Minibinder edits against the transcriptional regulator MraZ

The binder covers a mixed surface of MraZ from Candidatus Marinimicrobia: a patch of strands rich in uncharged side chains, flanked by asparagines and by a helical stretch bearing aromatic and charged residues. The 89-residue minibinder meets it with its first and third helices. All structures and binding effects here are inferred by computation, not measured.

Target sequence: MTPEPNSFLGEYRYTIDEKGRVNVPAPFRKVLHPANNRTFVISKSIAKDKCLVAMPFEEWSLFEENLTRKLLRMNPIDQKWLRDLTRYATICRYDSQGRITIPKSLLEVAGLTNDAVIIGMLKQIEIWDPGELDKKSSDDEKLTEEQLAALAEKIVL

Starting binder: SEEEEFEENHFKMFEYLHNNRDEIFEILYEAAKKGFNDEQVLEKAKEVREMMKEEGIDLNEELFEMLKKYIFRKYDAPKELVKKERALQ

Structure prediction before any mutation:
Amino acid sequence: MTPEPNSFLGEYRYTIDEKGRVNVPAPFRKVLHPANNRTFVISKSIAKDKCLVAMPFEEWSLFEENLTRKLLRMNPIDQKWLRDLTRYATICRYDSQGRITIPKSLLEVAGLTNDAVIIGMLKQIEIWDPGELDKKSSDDEKLTEEQLAALAEKIVL
Amino acid sequence: SEEEEFEENHFKMFEYLHNNRDEIFEILYEAAKKGFNDEQVLEKAKEVREMMKEEGIDLNEELFEMLKKYIFRKYDAPKELVKKERALQ
Repeated sequence: MTPEPNSFLGEYRYTIDEKGRVNVPAPFRKVLHPANNRTFVISKSIAKDKCLVAMPFEEWSLFEENLTRKLLRMNPIDQKWLRDLTRYATICRYDSQGRITIPKSLLEVAGLTNDAVIIGMLKQIEIWDPGELDKKSSDDEKLTEEQLAALAEKIVL
Repeated sequence: SEEEEFEENHFKMFEYLHNNRDEIFEILYEAAKKGFNDEQVLEKAKEVREMMKEEGIDLNEELFEMLKKYIFRKYDAPKELVKKERALQ
């Protein structure tokens, strides 16, 4: 019997050093399957959010598999989007101190400079510049009561 | 040490799979077009192992078991794609 996989939860704040290294929270490192070997794939967000997304290697593989099934090889728009996403996707292993190195190109895409806010999103991790996260969290972007009610109805079984 | 070498080869295997994902997909897509069964897909996993060996990545038995699981799981998407393509013809 295989135990259920755990989820990435919570918010953590770390500095980014001169080499682009940032800590992976210890609770997040404990979530990883033993066969993962400390490996993430870091890419830009597929949404409009100005952040990075990190997935354990095996989750990235499932994500790629889903894309392969859903995107048409002959559709120029699908291929442009896929190329834009995959050209930045970088495989990383955290070191003995629990830090990953984020390539400069990805730091620039997400506006990351000196600090990172790392947020668990169940099967994946988001990495935000604090300023960009604050913009996203502004009052103008709050969910309406109607949106919250609709979401709650969708989730309740 | 043996543990350090294992961990390094483990990462090199993941790195290889990531960097060569398009080529691996094409290999599995051609296999799906031919309707390969499990034994034939296993031979494709052995081919990928040899491709890795040519790049200096020598998988022990434990790592090869992980590669086999990866290849078999990755075969599902090419199979579905071929099925859809044939339904459109």

Each mutant is made from, and compared with, the baseline, meaning the best design so far. Edited residues always belong to the binder.

1. This mutant has tyrosine in place of Phe14, methionine for Arg21, leucine for Ala77 and lysine for Glu80. On the target, Phe14 touches Thr39 and Phe57, Ala77 touches Thr68, and Arg21 and Glu80 form salt bridges with Glu64 and Arg69. It ranks lower. No reliable pose emerges, but giving up both charge pairs may contribute.

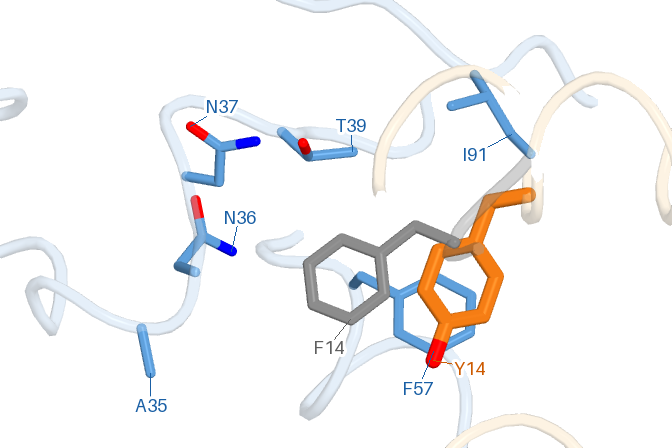
Tyrosine (orange) in place of Phe14 (gray), with target residues (blue) including Thr39 and Phe57. Throughout, dashed lines are the polar contacts of just the one model drawn; the description keeps to bonds found in a majority of the models.

2. Aspartate goes in place of Glu8, a first-helix residue paired with target Arg93. The mutant is predicted to bind more weakly. Its placement is uncertain, and since the charge is kept, the cause is unclear.

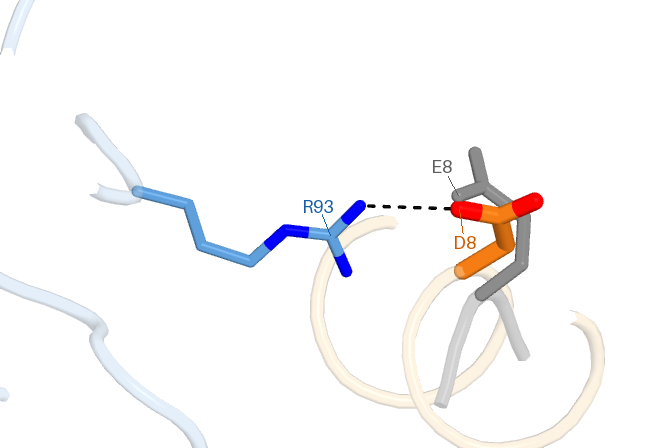
Aspartate in place of Glu8, beside target Arg93.

3. Lysine goes in place of Phe14, whose ring lies against target Thr39 and Phe57. The mutant ranks higher and becomes the baseline. Lys14 keeps both contacts, hydrogen-bonds to the backbone of target Ala35 and Asn36, and pairs with target Glu58. Its carbon chain probably stands in for the ring while its amine satisfies polar neighbours.

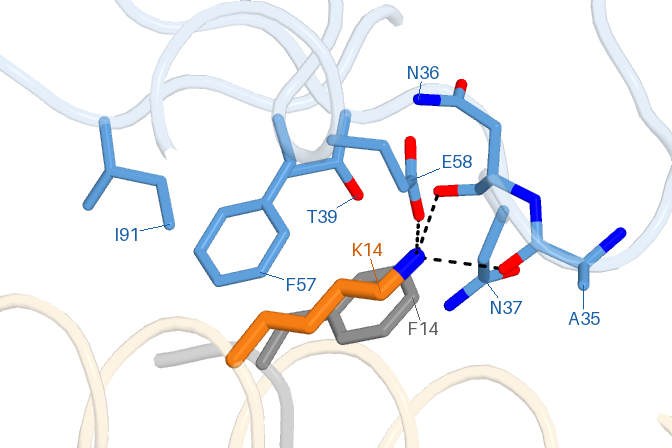
Lysine in place of Phe14, with target Ala35, Asn36, Phe57 and Glu58.

4. The edit is tyrosine in place of Phe11, which rests on target strand residues Thr39, Ile91, Cys92 and Arg93. Predicted binding is much weaker. The added hydroxyl may be hard to accommodate in this particular baseline, though there is no dependable pose to check.

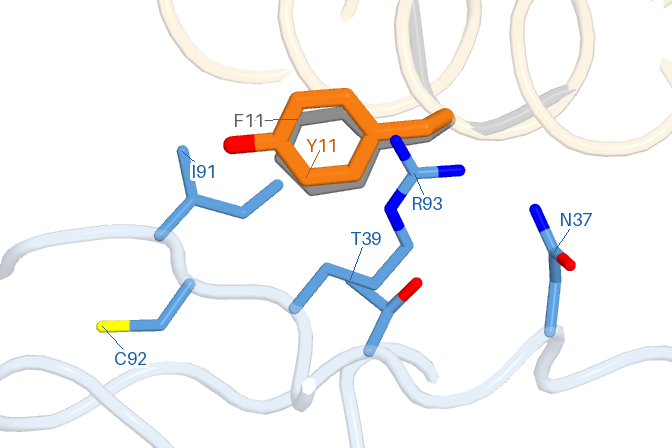
Tyrosine in place of Phe11, overlaid on the earlier pose near target Thr39 and Ile91.

5. Serine goes in place of Glu8, with tryptophan for Lys14 and tyrosine for both Glu15 and Lys74. Glu15 touches target Ile91, and the other three pair with target Arg93, Glu58 and Glu64. The mutant ranks far lower and cannot be placed reliably. Lost salt bridges and added bulk are both plausible causes.

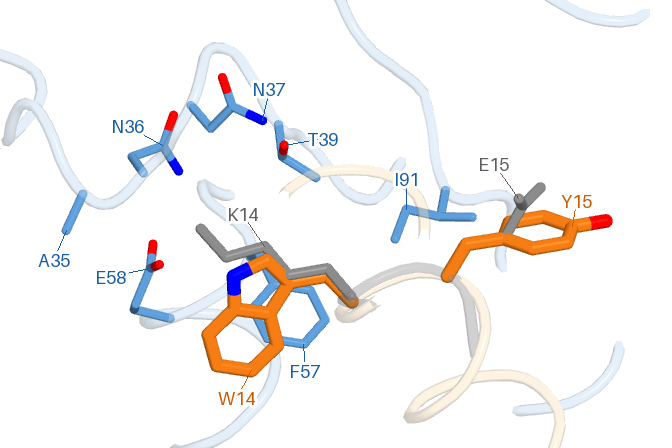
Tryptophan for Lys14 and tyrosine for Glu15, overlaid on the earlier pose near target Glu58 and Ile91.

6. This mutant has phenylalanine in place of His18 and leucine in place of Phe25. His18 touches target Val41, Ala89 and Ile91 and hydrogen-bonds to the Ala89 backbone, while Phe25 meets target Thr68. It is predicted to bind much more tightly, and both edits enter the baseline. Phe18 trades the hydrogen bond for added contact with target Trp60 and Thr90, whereas Leu25 only grazes Thr68. Better filling of a largely nonpolar pocket is the likely reason, although neither edit is tested alone.

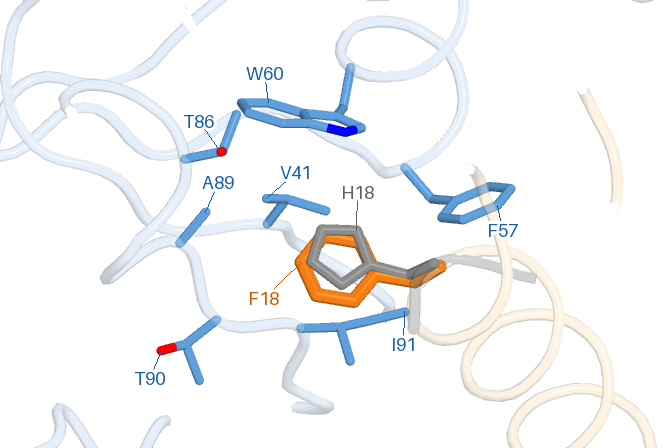
Phenylalanine in place of His18, among target Val41, Trp60, Ala89 and Ile91.

7. Leucine goes in place of Glu7 and isoleucine in place of His10. Glu7 pairs with target Arg38 and makes a backbone hydrogen bond to Asn37; His10 touches target Asn37 and bonds to the Ala35 backbone. The mutant ranks far lower. Its pose is unresolved, but this polar edge may suit hydrocarbon side chains poorly.

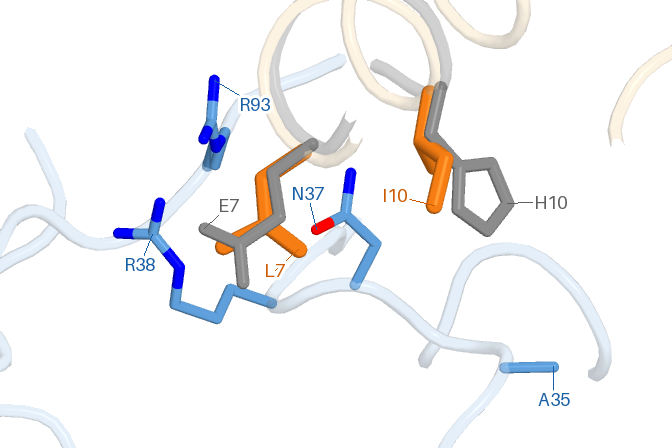
Leucine for Glu7 and isoleucine for His10, overlaid on the earlier pose near target Asn37 and Arg38.

8. The sole edit is tyrosine in place of Glu7, the partner of target Asn37 and Arg38. The mutant is predicted to bind much more weakly. Tyr7 keeps the backbone bond and leans on Asn37, but the salt bridge disappears, as does binder Glu15's contact with target Ile91. An acidic side chain seems preferable here.

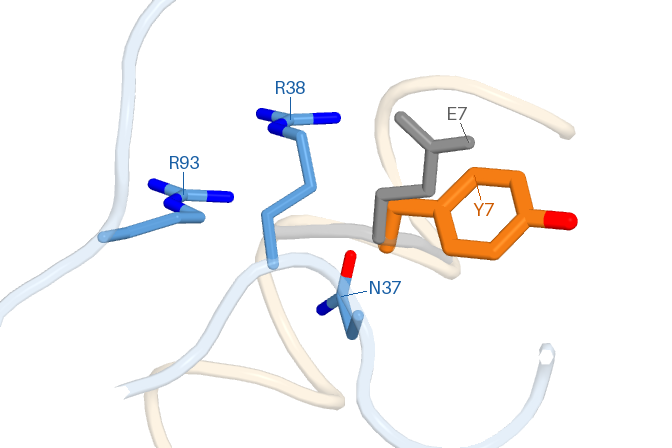
Tyrosine in place of Glu7, with target Asn37, Arg38 and Arg93.

9. Threonine goes in place of Phe18, which fills the pocket by target Val41 and Trp60, and tyrosine in place of binder Arg73, which touches target Leu62 and pairs with Glu65. The result ranks far lower, without a trustworthy pose. An underfilled pocket and a missing charge pair could each contribute.

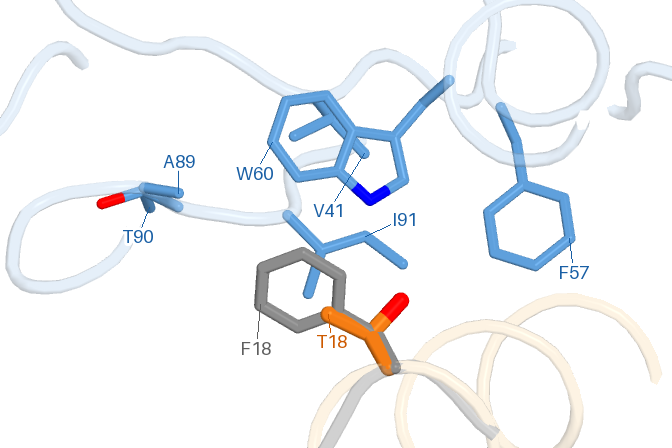
Threonine in place of Phe18, overlaid on the earlier pose near target Val41 and Trp60.

10. This mutant carries glycine in place of Phe11, tyrosine for Lys14, serine for Glu26 and glutamate for Lys74. Phe11 covers the target strands, and the others pair with target Glu58, Arg73 and Glu64. Predicted binding is far weaker. The new contacts are uncertain, but glycine removes packing and tends to loosen helices, and binder Glu74 could repel target Glu64.

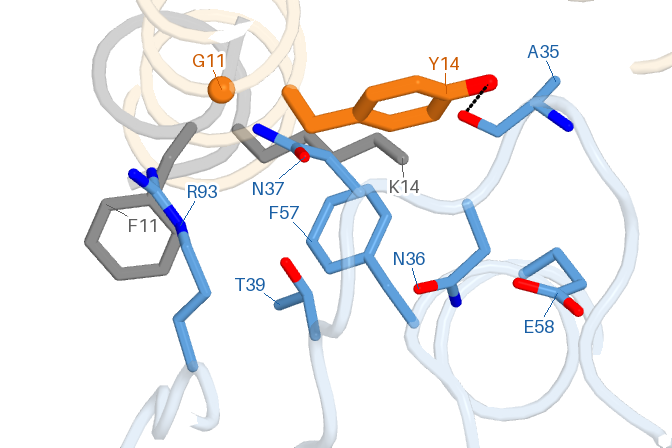
Tyrosine for Lys14 and glycine for Phe11, with target Thr39, Glu58 and Arg93.

11. Tryptophan goes in place of Phe11, with glutamate for Tyr70 and leucine for both Glu80 and Lys84. Phe11 lies on the strands and Tyr70 on target Phe57; Glu80 pairs with target Arg69, which Lys84 just brushes. The mutant ranks far lower. With no settled pose, crowding at position 11 cannot be told apart from losses along the third helix.

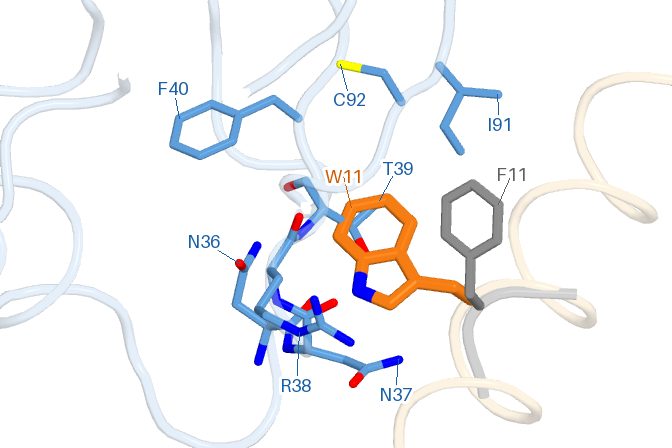
Tryptophan in place of Phe11, overlaid on the earlier pose near target Thr39 and Cys92.

12. The edits are tyrosine in place of His10, alanine for Phe11, lysine for Arg21 and threonine for Tyr70. On the target, the old residues respectively meet Ala35 and Asn37, the strands, Glu64 and Phe57. The mutant is predicted to bind much more weakly. Its placement is doubtful, though shrinking two aromatic side chains plausibly costs packing.

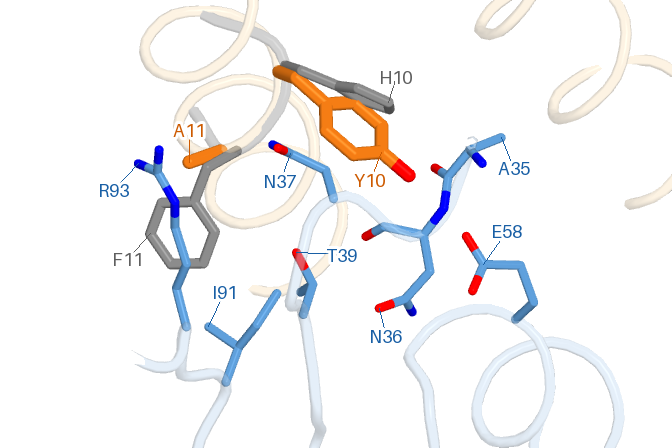
Alanine for Phe11 and tyrosine for His10, overlaid on the earlier pose near target Asn37 and Ile91.

13. Tyrosine goes in place of His10, with leucine for Lys14, glutamine for Glu15 and alanine for Glu26. His10 and Lys14 bond to the target backbone, Glu15 touches target Ile91, and Lys14 and Glu26 pair with target Glu58 and Arg73. The mutant ranks far lower. Tyr10, Leu14 and Gln15 still touch the target, but those hydrogen bonds and salt bridges vanish. This apparently outweighs gains elsewhere, including hydrogen bonds to target Ser61 and Thr68.

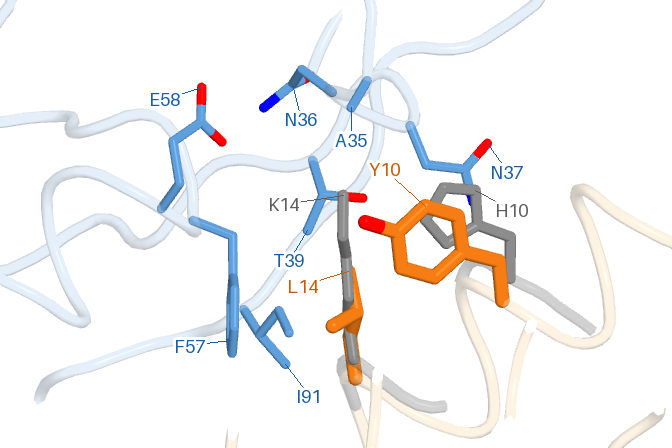
Leucine for Lys14 and tyrosine for His10, with target Ala35, Asn37 and Glu58.

14. This mutant has aspartate in place of Glu8, tyrosine for Phe11, phenylalanine for Leu25 and isoleucine for Pro78. Glu8 pairs with target Arg93, Phe11 covers the strands, Leu25 grazes target Thr68, and Pro78 makes no lasting contact. It ranks higher, and all four edits enter the baseline. Asp8 keeps the salt bridge, Tyr11 keeps the strand contacts except target Ile91, Phe25 meets target Arg73, and Ile78 skims Thr68. Binder Ala77 gains contact with target Glu65, while binder Arg21 loses its salt bridge. Removing proline may steady the third helix, but no edit can be credited alone. The contacts do not explain why Asp8 and Tyr11, each unfavorable singly in earlier baselines, are tolerated here.

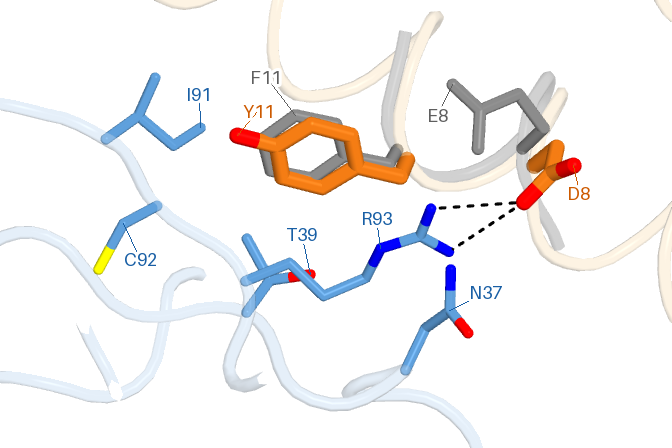
Tyrosine for Phe11 and aspartate for Glu8, with target Thr39, Cys92 and Arg93.

15. Valine goes in place of binder Arg73, which lies against target Glu65 and forms a salt bridge with it. The mutant is predicted to bind more weakly. Val73 still touches Glu65, suggesting that the charge pairing is what is missed.

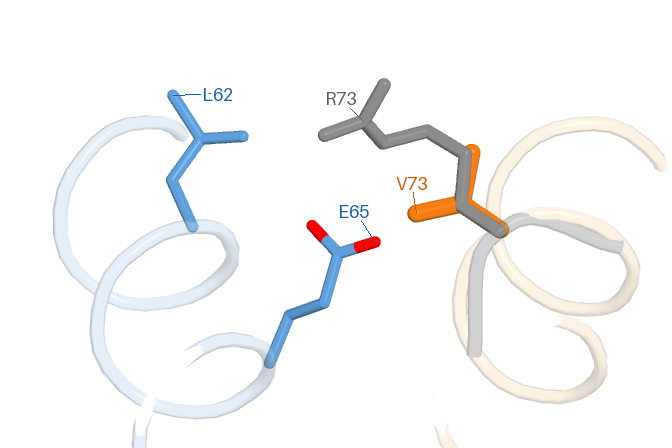
Valine in place of binder Arg73, with target Leu62 and Glu65.

16. Arginine goes in place of Tyr11, which touches target Thr39, Cys92 and Arg93, and lysine in place of Phe25, which rests on target Arg73. The mutant ranks far lower. Arg11 sits close to target Arg93, which loses its salt bridge with binder Asp8, and Lys25 makes only glancing contacts. Other contacts shift too, but repulsion from the target's arginines is a likely contributor.

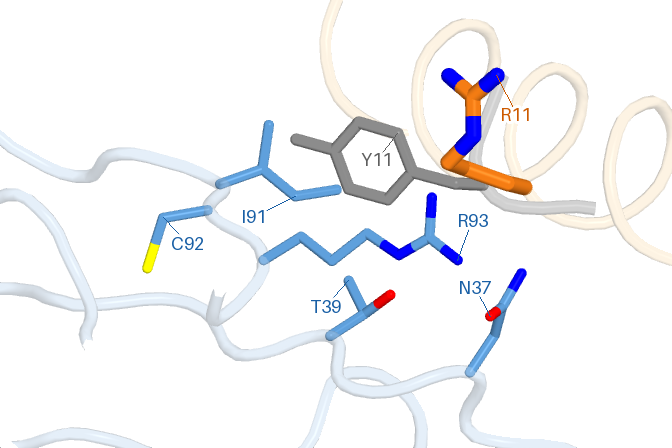
Arginine in place of Tyr11, with target Thr39 and Arg93.

17. Leucine goes in place of His10, which in this baseline touches target Ala35 and Asn37. Predicted binding is weaker. Leu10 keeps only Asn37, although binder Lys84 gains contact with target Leu72. Histidine's polar ring probably fits this edge better.

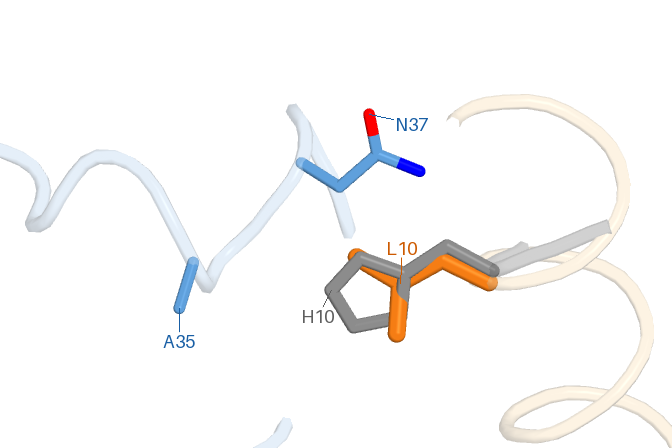
Leucine in place of His10, with target Ala35 and Asn37.

The best design overall is mutant 14, which ranks far higher than the start and has a confidently predicted interface. It differs from the start by Asp8, Tyr11, Lys14, Phe18 and Ile78, with position 25 back at phenylalanine.

Final binder: SEEEEFEDNHYKMKEYLFNNRDEIFEILYEAAKKGFNDEQVLEKAKEVREMMKEEGIDLNEELFEMLKKYIFRKYDAIKELVKKERALQ

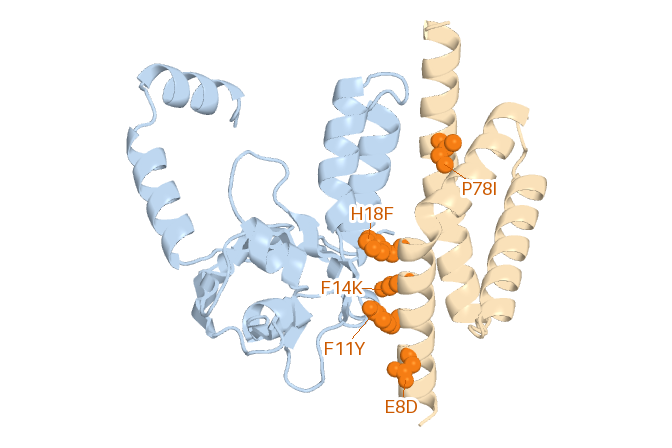
The final complex, with the target pale blue, the binder pale orange and side chains that differ from the start as orange spheres.

On the binder's first helix, the predictions favor a nonpolar ring at position 18, in the pocket by target Val41 and Trp60. They favor lysine at 14, which both packs against target Phe57 and reaches Glu58, and is the only gain traced to a single edit. Position 11 suits phenylalanine or, depending on the accompanying edits, tyrosine. The polar edge prefers glutamate at 7, histidine at 10 and an acid at 8 facing target Arg93.

On the third helix, the predictions favor complementary charges: binder Arg73 opposite target Glu65 and, on evidence from combined edits only, Lys74 and Glu80 opposite target Glu64 and Arg69, along with Tyr70 against target Phe57. They argue against positive charge near target Arg93, against shrinking the rings at 11 and 18, and against trading salt bridges for uncharged bulk.